# Fitting a minibinder to phosphate propanoyltransferase

A protein surface that mixes nonpolar side chains, charges and exposed backbone poses a chemical problem: a binder must cover the greasy parts while giving polar groups partners to replace the water they lose. Here that surface belongs to a bacterial phosphate propanoyltransferase, and the binder has 66 residues. All structures and outcomes are computed predictions, untested by experiment.

Target: MIPIGISARHAHVTQEHLAALFGTGHHLGVHAHLYQPGEFAARETVAVVGPRMRAIESVRILGPVRPYTQVEFSRTDCVTLGLDAPIRTSGDLDDAEAVTLVGPHGSIRVRAAICPTRHVHLNPAEASYYGVEDRQDVSVHVGGDRALTLELVRVRVHPKVVAQMHLDTDDANAAGLRGGEGVEITVC

Starting binder: RRYEARIIIFPWYDDDKNKYYYNVVVILRDIDDDDDDLIIKHFSITRTSTSSGIYYIYRIKIQINR

A model of the two together, with the target as the first chain:
Amino acid sequence: MIPIGISARHAHVTQEHLAALFGTGHHLGVHAHLYQPGEFAARETVAVVGPRMRAIESVRILGPVRPYTQVEFSRTDCVTLGLDAPIRTSGDLDDAEAVTLVGPHGSIRVRAAICPTRHVHLNPAEASYYGVEDRQDVSVHVGGDRALTLELVRVRVHPKVVAQMHLDTDDANAAGLRGGEGVEITVC
Amino acid sequence: RRYEARIIIFPWYDDDKNKYYYNVVVILRDIDDDDDDLIIKHFSITRTSTSSGIYYIYRIKIQINR
């Protein structure tokens, strides 16, 4: 059984962009630790502005800082902002949509908006246990009143993660998931 | 020229300095301009309470996003 994590809209920033948004020498404060070891929701948020001044205010920054700046949106968020962001894995910013990030001390324009793939984190021992490999696509059936099958769930293997399937809010709502439910993956 | 505006306020309290900070951001867009350029004005407002009264300190930064 693999627990479900629901990934609402959020941003990752470089130290350079954090300084531009919040001031030179700024460090992220921890609001809450996340299920994945070493990851946290920061106290800091940014506004994200798309075309024709459409905006989502208070987009959470996740820490620690990363070597890239990225905003992850659901398709619904993209409609709100007037974006056509591509579906990508985290860290893949090819054809990412340009947005303006606004912080209390500055703003930046970056090609950073993507919609995240459905994915499952496994460490190597867990991947061996489930008989799957990095970058393999699997399916997940969700039962209940809104039963469905989620296809094209990308396996992501990394030594520093624990097993968790990540869905955005659109997928979670369609499946009737609240977070923390256990699921099984199906190899096609 | 006609502009539409959005105002974003970032209030916070610095426990170490015992001060309230308000960062007010005004975003302007020329309604008649198809280029979607933004003028972004950052105002930094510090509210300080002293025995002499309440004081507000203002700083302004202007950016143009293209």

Each design is compared with the parent, the best binder so far. Residues belong to the binder unless marked as the target's.

## 1. I7V+H42F

Q: Does I7V+H42F bind more tightly than the parent?

A: Yes, predicted binding is tighter, and both edits carry forward. His42 hydrogen-bonds to the backbone of target Gly106. Phe42 gives up that bond but covers more of the target, from Pro104 to Ser107, which may suit a nonpolar ring. Position 7 only grazes target Glu57 either way; neither edit is tested alone.

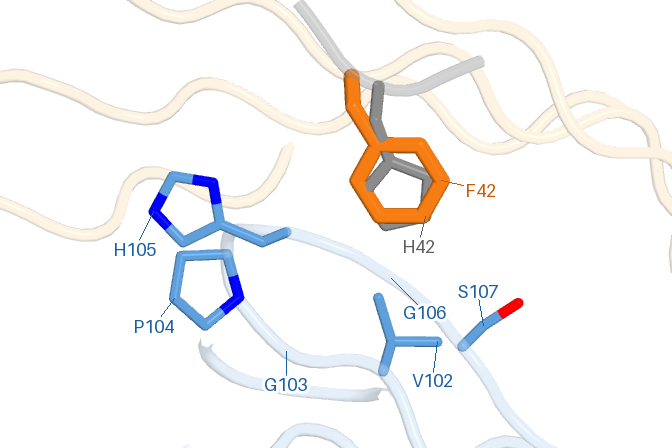
H42F beside target Val102 to Ser107, with the old side chain gray, the new one orange and target residues blue. The close-ups each come from a single predicted structure, whose polar contacts are dashed; a bond that most other predictions lack is treated as absent in the text.

## 2. I8T+R66Y

Q: If I8T+R66Y is the only difference, does binding stay the same?

A: No, it is predicted to decrease. On strand 1, Thr8 replaces Ile8's packing against target Glu57 with a hydrogen bond, which may not repay the cost of displacing water. Position 66 still only brushes target Arg109.

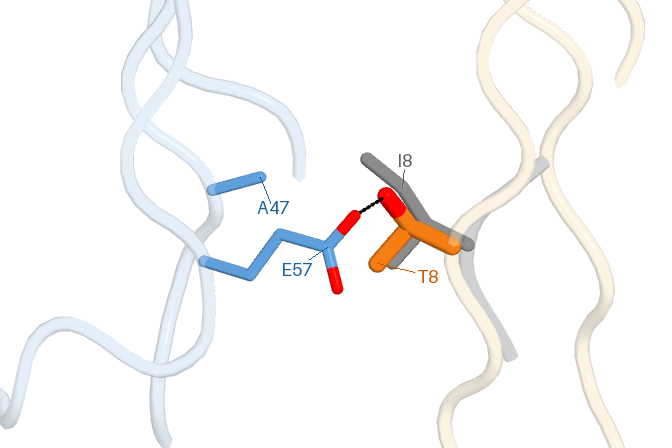
I8T with target Ala47 and Glu57.

## 3. F10W+N23H

Q: Is F10W+N23H an improvement?

A: No, it is computed to be on par, so the parent stays. Trp10 keeps Phe10's contacts with target Gly103 and Pro104, adding target Val46, Val102 and a hydrogen bond to the target's Thr45 backbone. His23 reaches target His105 as well as Pro104. The extra contacts bring no evident gain.

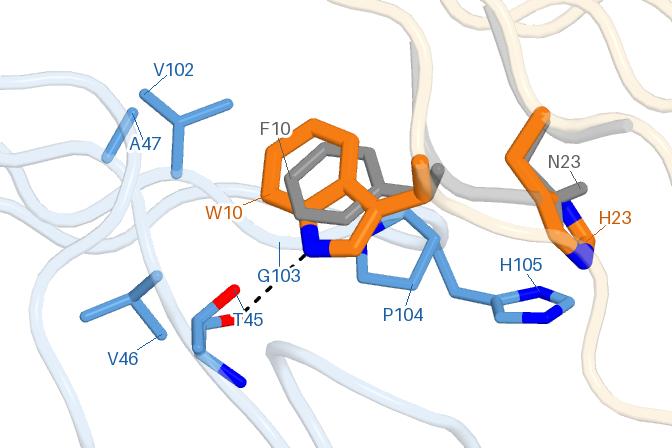
F10W+N23H with target Thr45 to Ala47 and Val102 to His105.

## 4. R6D+V25Y+F42L

Q: Is binding stronger or weaker with R6D+V25Y+F42L?

A: Far weaker in the prediction, with no reliable placement of the binder. The parent's Arg6 forms a salt bridge with target Glu57, which aspartate could repel. Tyrosine may crowd target Val102 where Val25 fits, and Leu42 lacks Phe42's flat ring.

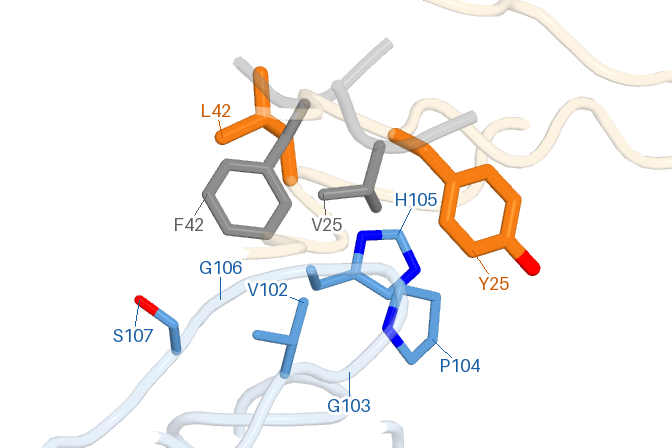
F42L+V25Y, overlaid on the parent's pose, with target Val102 to Ser107.

## 5. R6K+F42S+Q63I

Q: Does R6K+F42S+Q63I tighten binding?

A: No, modelled binding is much weaker and the pose uncertain. Lys6 keeps the charge but may miss Arg6's hydrogen bond to the target's Met53 backbone. Ser42 removes the ring, and Ile63's side chain cannot reproduce Gln63's hydrogen bonds to target Ser107.

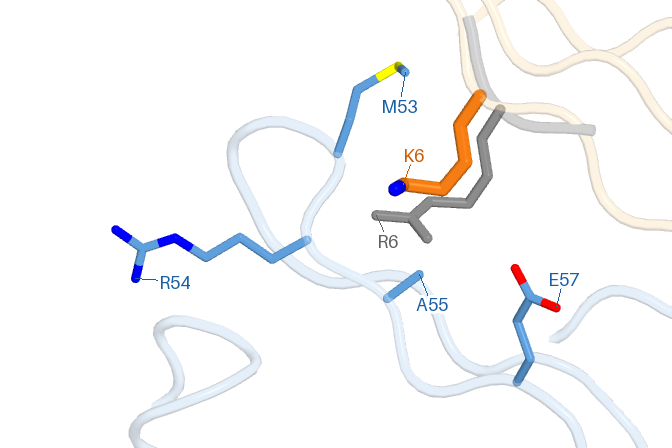
R6K with target Met53, Ala55 and Glu57.

## 6. R6T+N23I+R29Y

Q: Does R6T+N23I+R29Y leave binding unchanged?

A: No, predicted binding falls sharply, and the new contacts cannot be assigned. Short, neutral Thr6 cannot keep the salt bridge to target Glu57. Replacing Asn23, beside target Pro104, and Arg29, against target Arg52 and Met53, may also contribute.

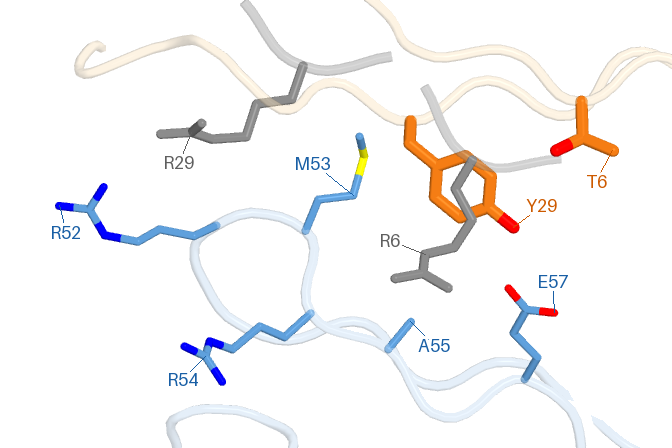
R6T+R29Y, overlaid on the parent's pose, with target Arg52 to Ala55 and Glu57.

## 7. F10H+N23S+R29A

Q: Does F10H+N23S+R29A improve on the parent?

A: No, the prediction is a large step backward, without a dependable pose. Phe10 and Asn23 normally cover target Pro104, while Arg29 lies along target Arg52 and Met53. The smaller replacements probably leave these surfaces less covered.

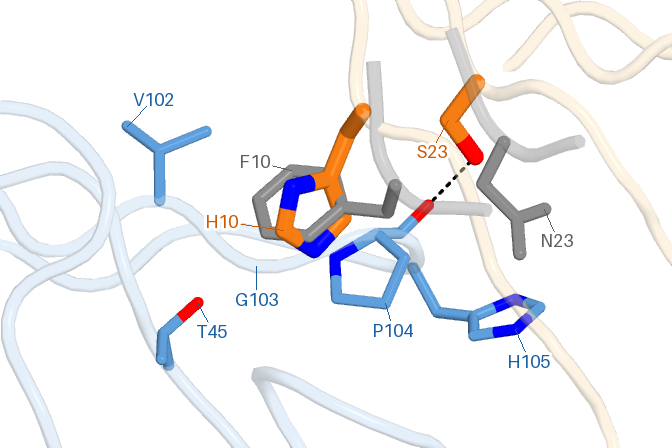
F10H+N23S with target Thr45 and Val102 to His105.

## 8. N23H+S44T+N65I

Q: Stronger or weaker: which describes N23H+S44T+N65I?

A: Stronger, as computed, and this becomes the parent. On strand 4, Asn65 only skims the surface, whereas Ile65 rests against target Thr100 and Arg109, plausibly using their nonpolar portions. His23 adds contact with target His105, which position 44 hardly reaches before or after. The gain belongs to the edits together.

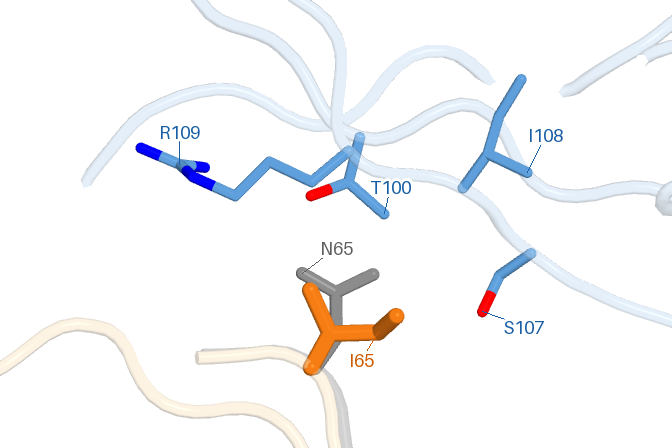
N65I with target Thr100 and Ser107 to Arg109.

## 9. A5K+I27V+I65P

Q: Does A5K+I27V+I65P hold the target more tightly?

A: No, expected binding is weaker. Shortening Ile27 keeps target Met53 but loses target Val102. Pro65 loses target Arg109 and may disturb its own strand, since proline lacks a backbone NH. Lys5 has no lasting target contact.

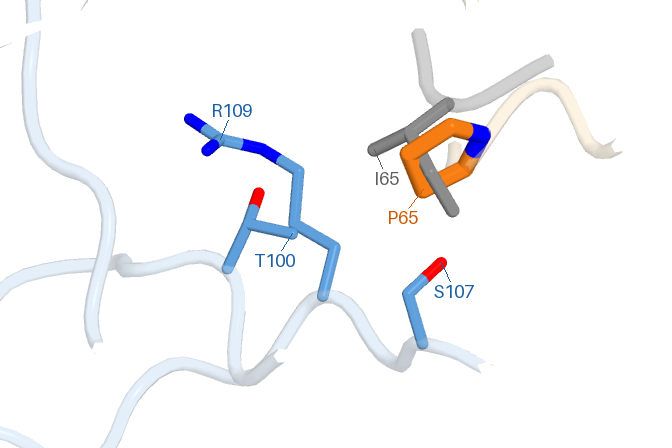
I65P with target Thr100, Ser107 and Arg109.

## 10. E4P+F10A+D36S

Q: With only E4P+F10A+D36S changed, is binding the same?

A: No, computed binding drops steeply, with no trustworthy pose. Ala10 removes the ring covering target Gly103 and Pro104. Proline may distort strand 1 where Glu4 meets target Met53, and serine may loosen Asp36's loop contacts with target Pro51 and Arg52.

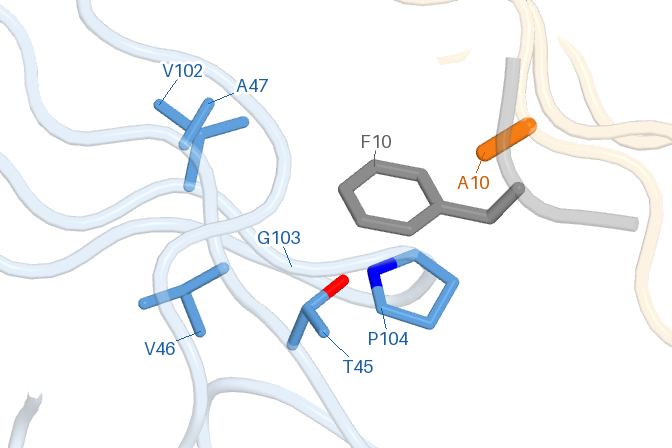
F10A with target Thr45 to Ala47 and Val102 to Pro104.

## 11. V25Y+L38T+I65Y

Q: Is V25Y+L38T+I65Y a step forward?

A: No, it is a large predicted setback, and the binder's placement is unresolved. Tyrosines may be too bulky where Val25 meets target Val102 and Ile65 meets target Thr100 and Arg109. Thr38 offers less nonpolar surface than Leu38 does to target Met53 and Thr100.

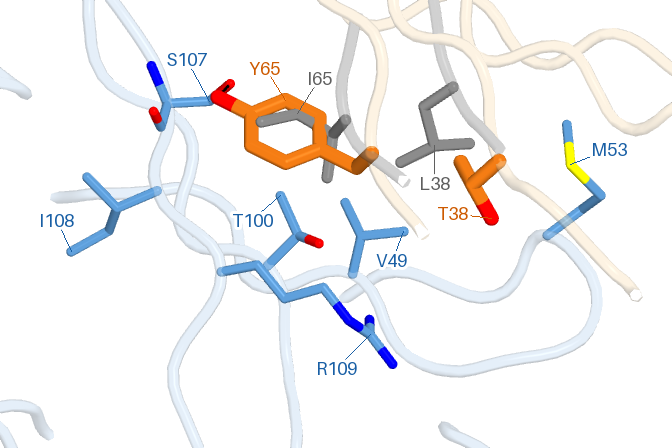
I65Y+L38T with target Val49, Met53, Thr100 and Arg109.

## 12. R6Y+F42W

Q: Does R6Y+F42W make binding stronger or weaker?

A: Weaker, by prediction. Tyr6 hydrogen-bonds to target Glu57 but loses arginine's salt bridge and its bond to the target's Met53 backbone. Trp42 retains Phe42's packing and adds a bond to the target's Gly103 backbone, so losing Arg6 is the likelier cost.

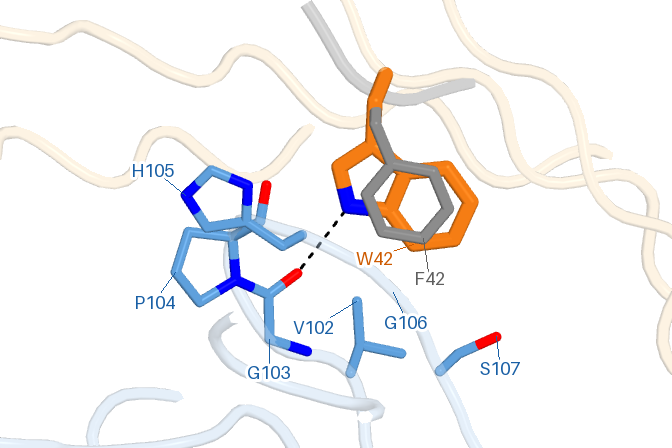
F42W with target Val102 to Ser107.

## 13. K61H+Q63N

Q: Is binding tighter with K61H+Q63N?

A: No, it is modelled as far weaker. His61 loses Lys61's hydrogen bond to the target's His105 backbone. Asn63 still bonds to the side chain of target Ser107 but misses its backbone. Reach seems to matter along strand 4.

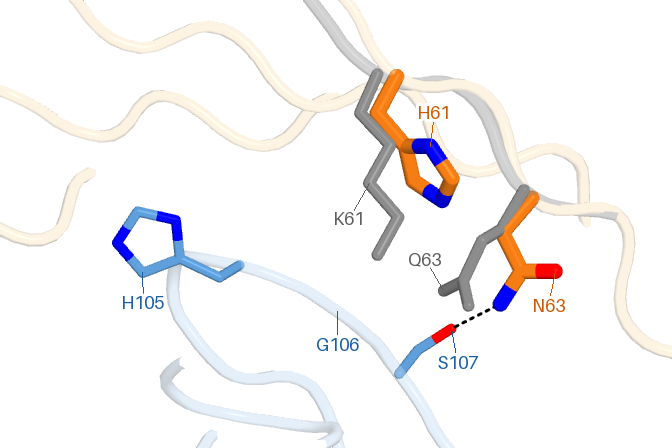
Q63N+K61H with target His105 to Ser107.

## 14. I27A+K61L+I65E

Q: Does binding hold steady with I27A+K61L+I65E?

A: No, a large decrease is predicted. Ala27 falls short of target Val102, Leu61 loses the bond to target His105, and Glu65 leaves target Thr100 and Arg109 despite the arginine's opposite charge. Gln63's bonds to target Ser107 also disappear, suggesting that strand 4 loosens.

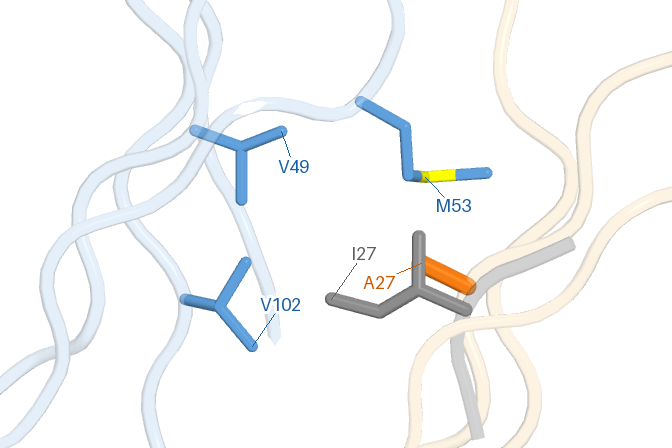
I27A with target Val49, Met53 and Val102.

## 15. F10W+Y58I

Q: Is F10W+Y58I an improvement over the parent?

A: Yes, a predicted improvement, and both edits are kept. Trp10 extends Phe10's coverage to target Val102 and bonds to the target's Thr45 backbone. Position 58 has no persistent target contact either way. Because F10W+N23H is neutral in design 3, the gain may depend on Ile58 or the changed parent.

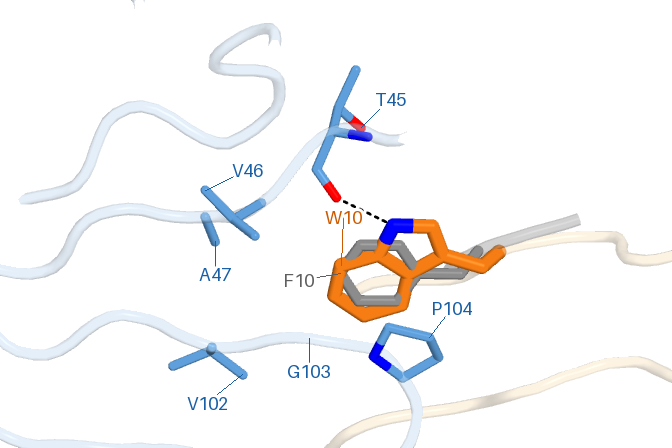
F10W with target Thr45 to Ala47 and Val102 to Pro104.

## 16. I27V+R29M

Q: Which word fits I27V+R29M, stronger or weaker?

A: Weaker, as modelled. Met29 removes a positive charge near target Arg52 while preserving packing. However, Val27 again loses target Val102, and Asp36 lets go of target Pro51 and Arg52, apparently outweighing any relief from repulsion.

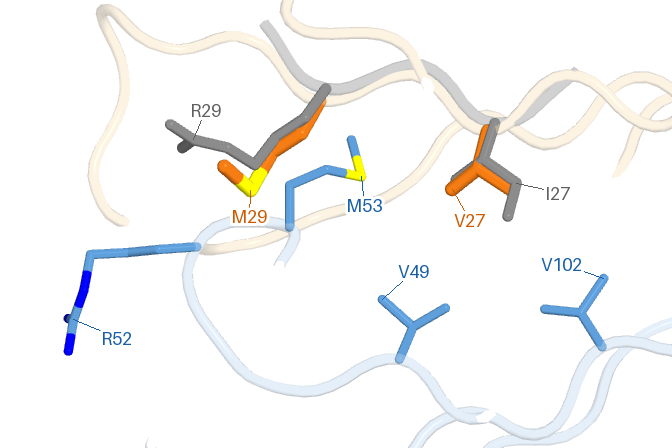
R29M+I27V with target Val49, Arg52, Met53 and Val102.

## 17. R1K+D14K+Y22R

Q: Does R1K+D14K+Y22R bind more tightly than the parent?

A: Yes, computed binding is tighter, and the edits are kept. None of these positions steadily touches the target, before or after. Elsewhere, His23 gains a hydrogen bond to target His105, while Trp10 loses its bond to target Thr45. The contacts do not clearly explain the gain.

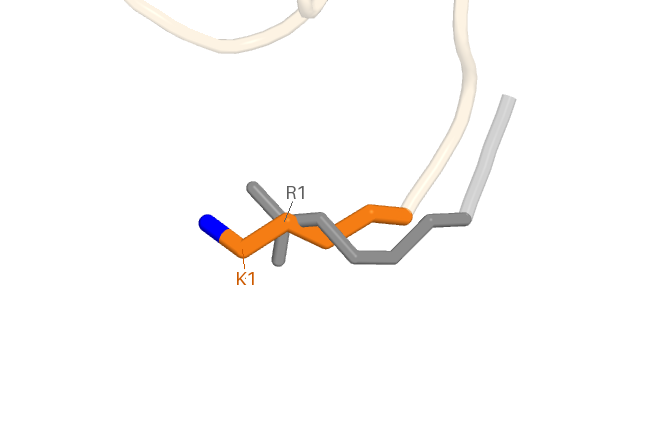
R1K, with no target residue close enough to draw.

## What this target wants

Design 17 is the overall best, predicted to bind far better than the start. It carries R1K+I7V+F10W+D14K+Y22R+N23H+H42F+S44T+Y58I+N65I.

Final binder: KRYEARVIIWPWYKDDKNKYYRHVVVILRDIDDDDDDLIIKFFTITRTSTSSGIYYIIRIKIQIIR

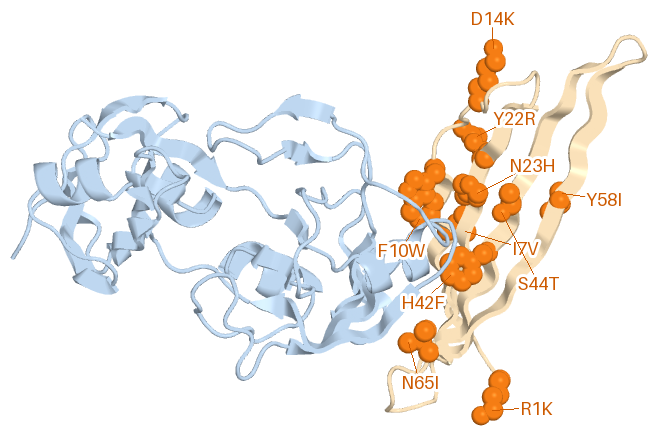
The whole final complex, with the target pale blue, the binder pale orange and side chains that differ from the start as orange spheres.

Because edits come in groups, preferences at single positions are inferences. The predictions favor rings around the target's Gly103 to Gly106 loop, supplied by Trp10, His23 and Phe42. They also favor aliphatic side chains of suitable size: Val25 and Ile27 against target Val102, Ile27 and Leu38 against target Met53, and Ile65 along target Arg109.

Around this packing, they favor long polar side chains: Arg6 for target Glu57 and the target's Met53 backbone, Lys61 for the target's His105 backbone, and Gln63 for target Ser107. Arg29 and Asp36 cover the region around target Arg52.

The predictions argue against replacing Arg6, shrinking positions 10, 27 or 63, removing the ring at 42 or the lysine at 61, and putting tyrosine at 25 or proline in the strands. An extra hydrogen bond does not by itself ensure better predicted binding.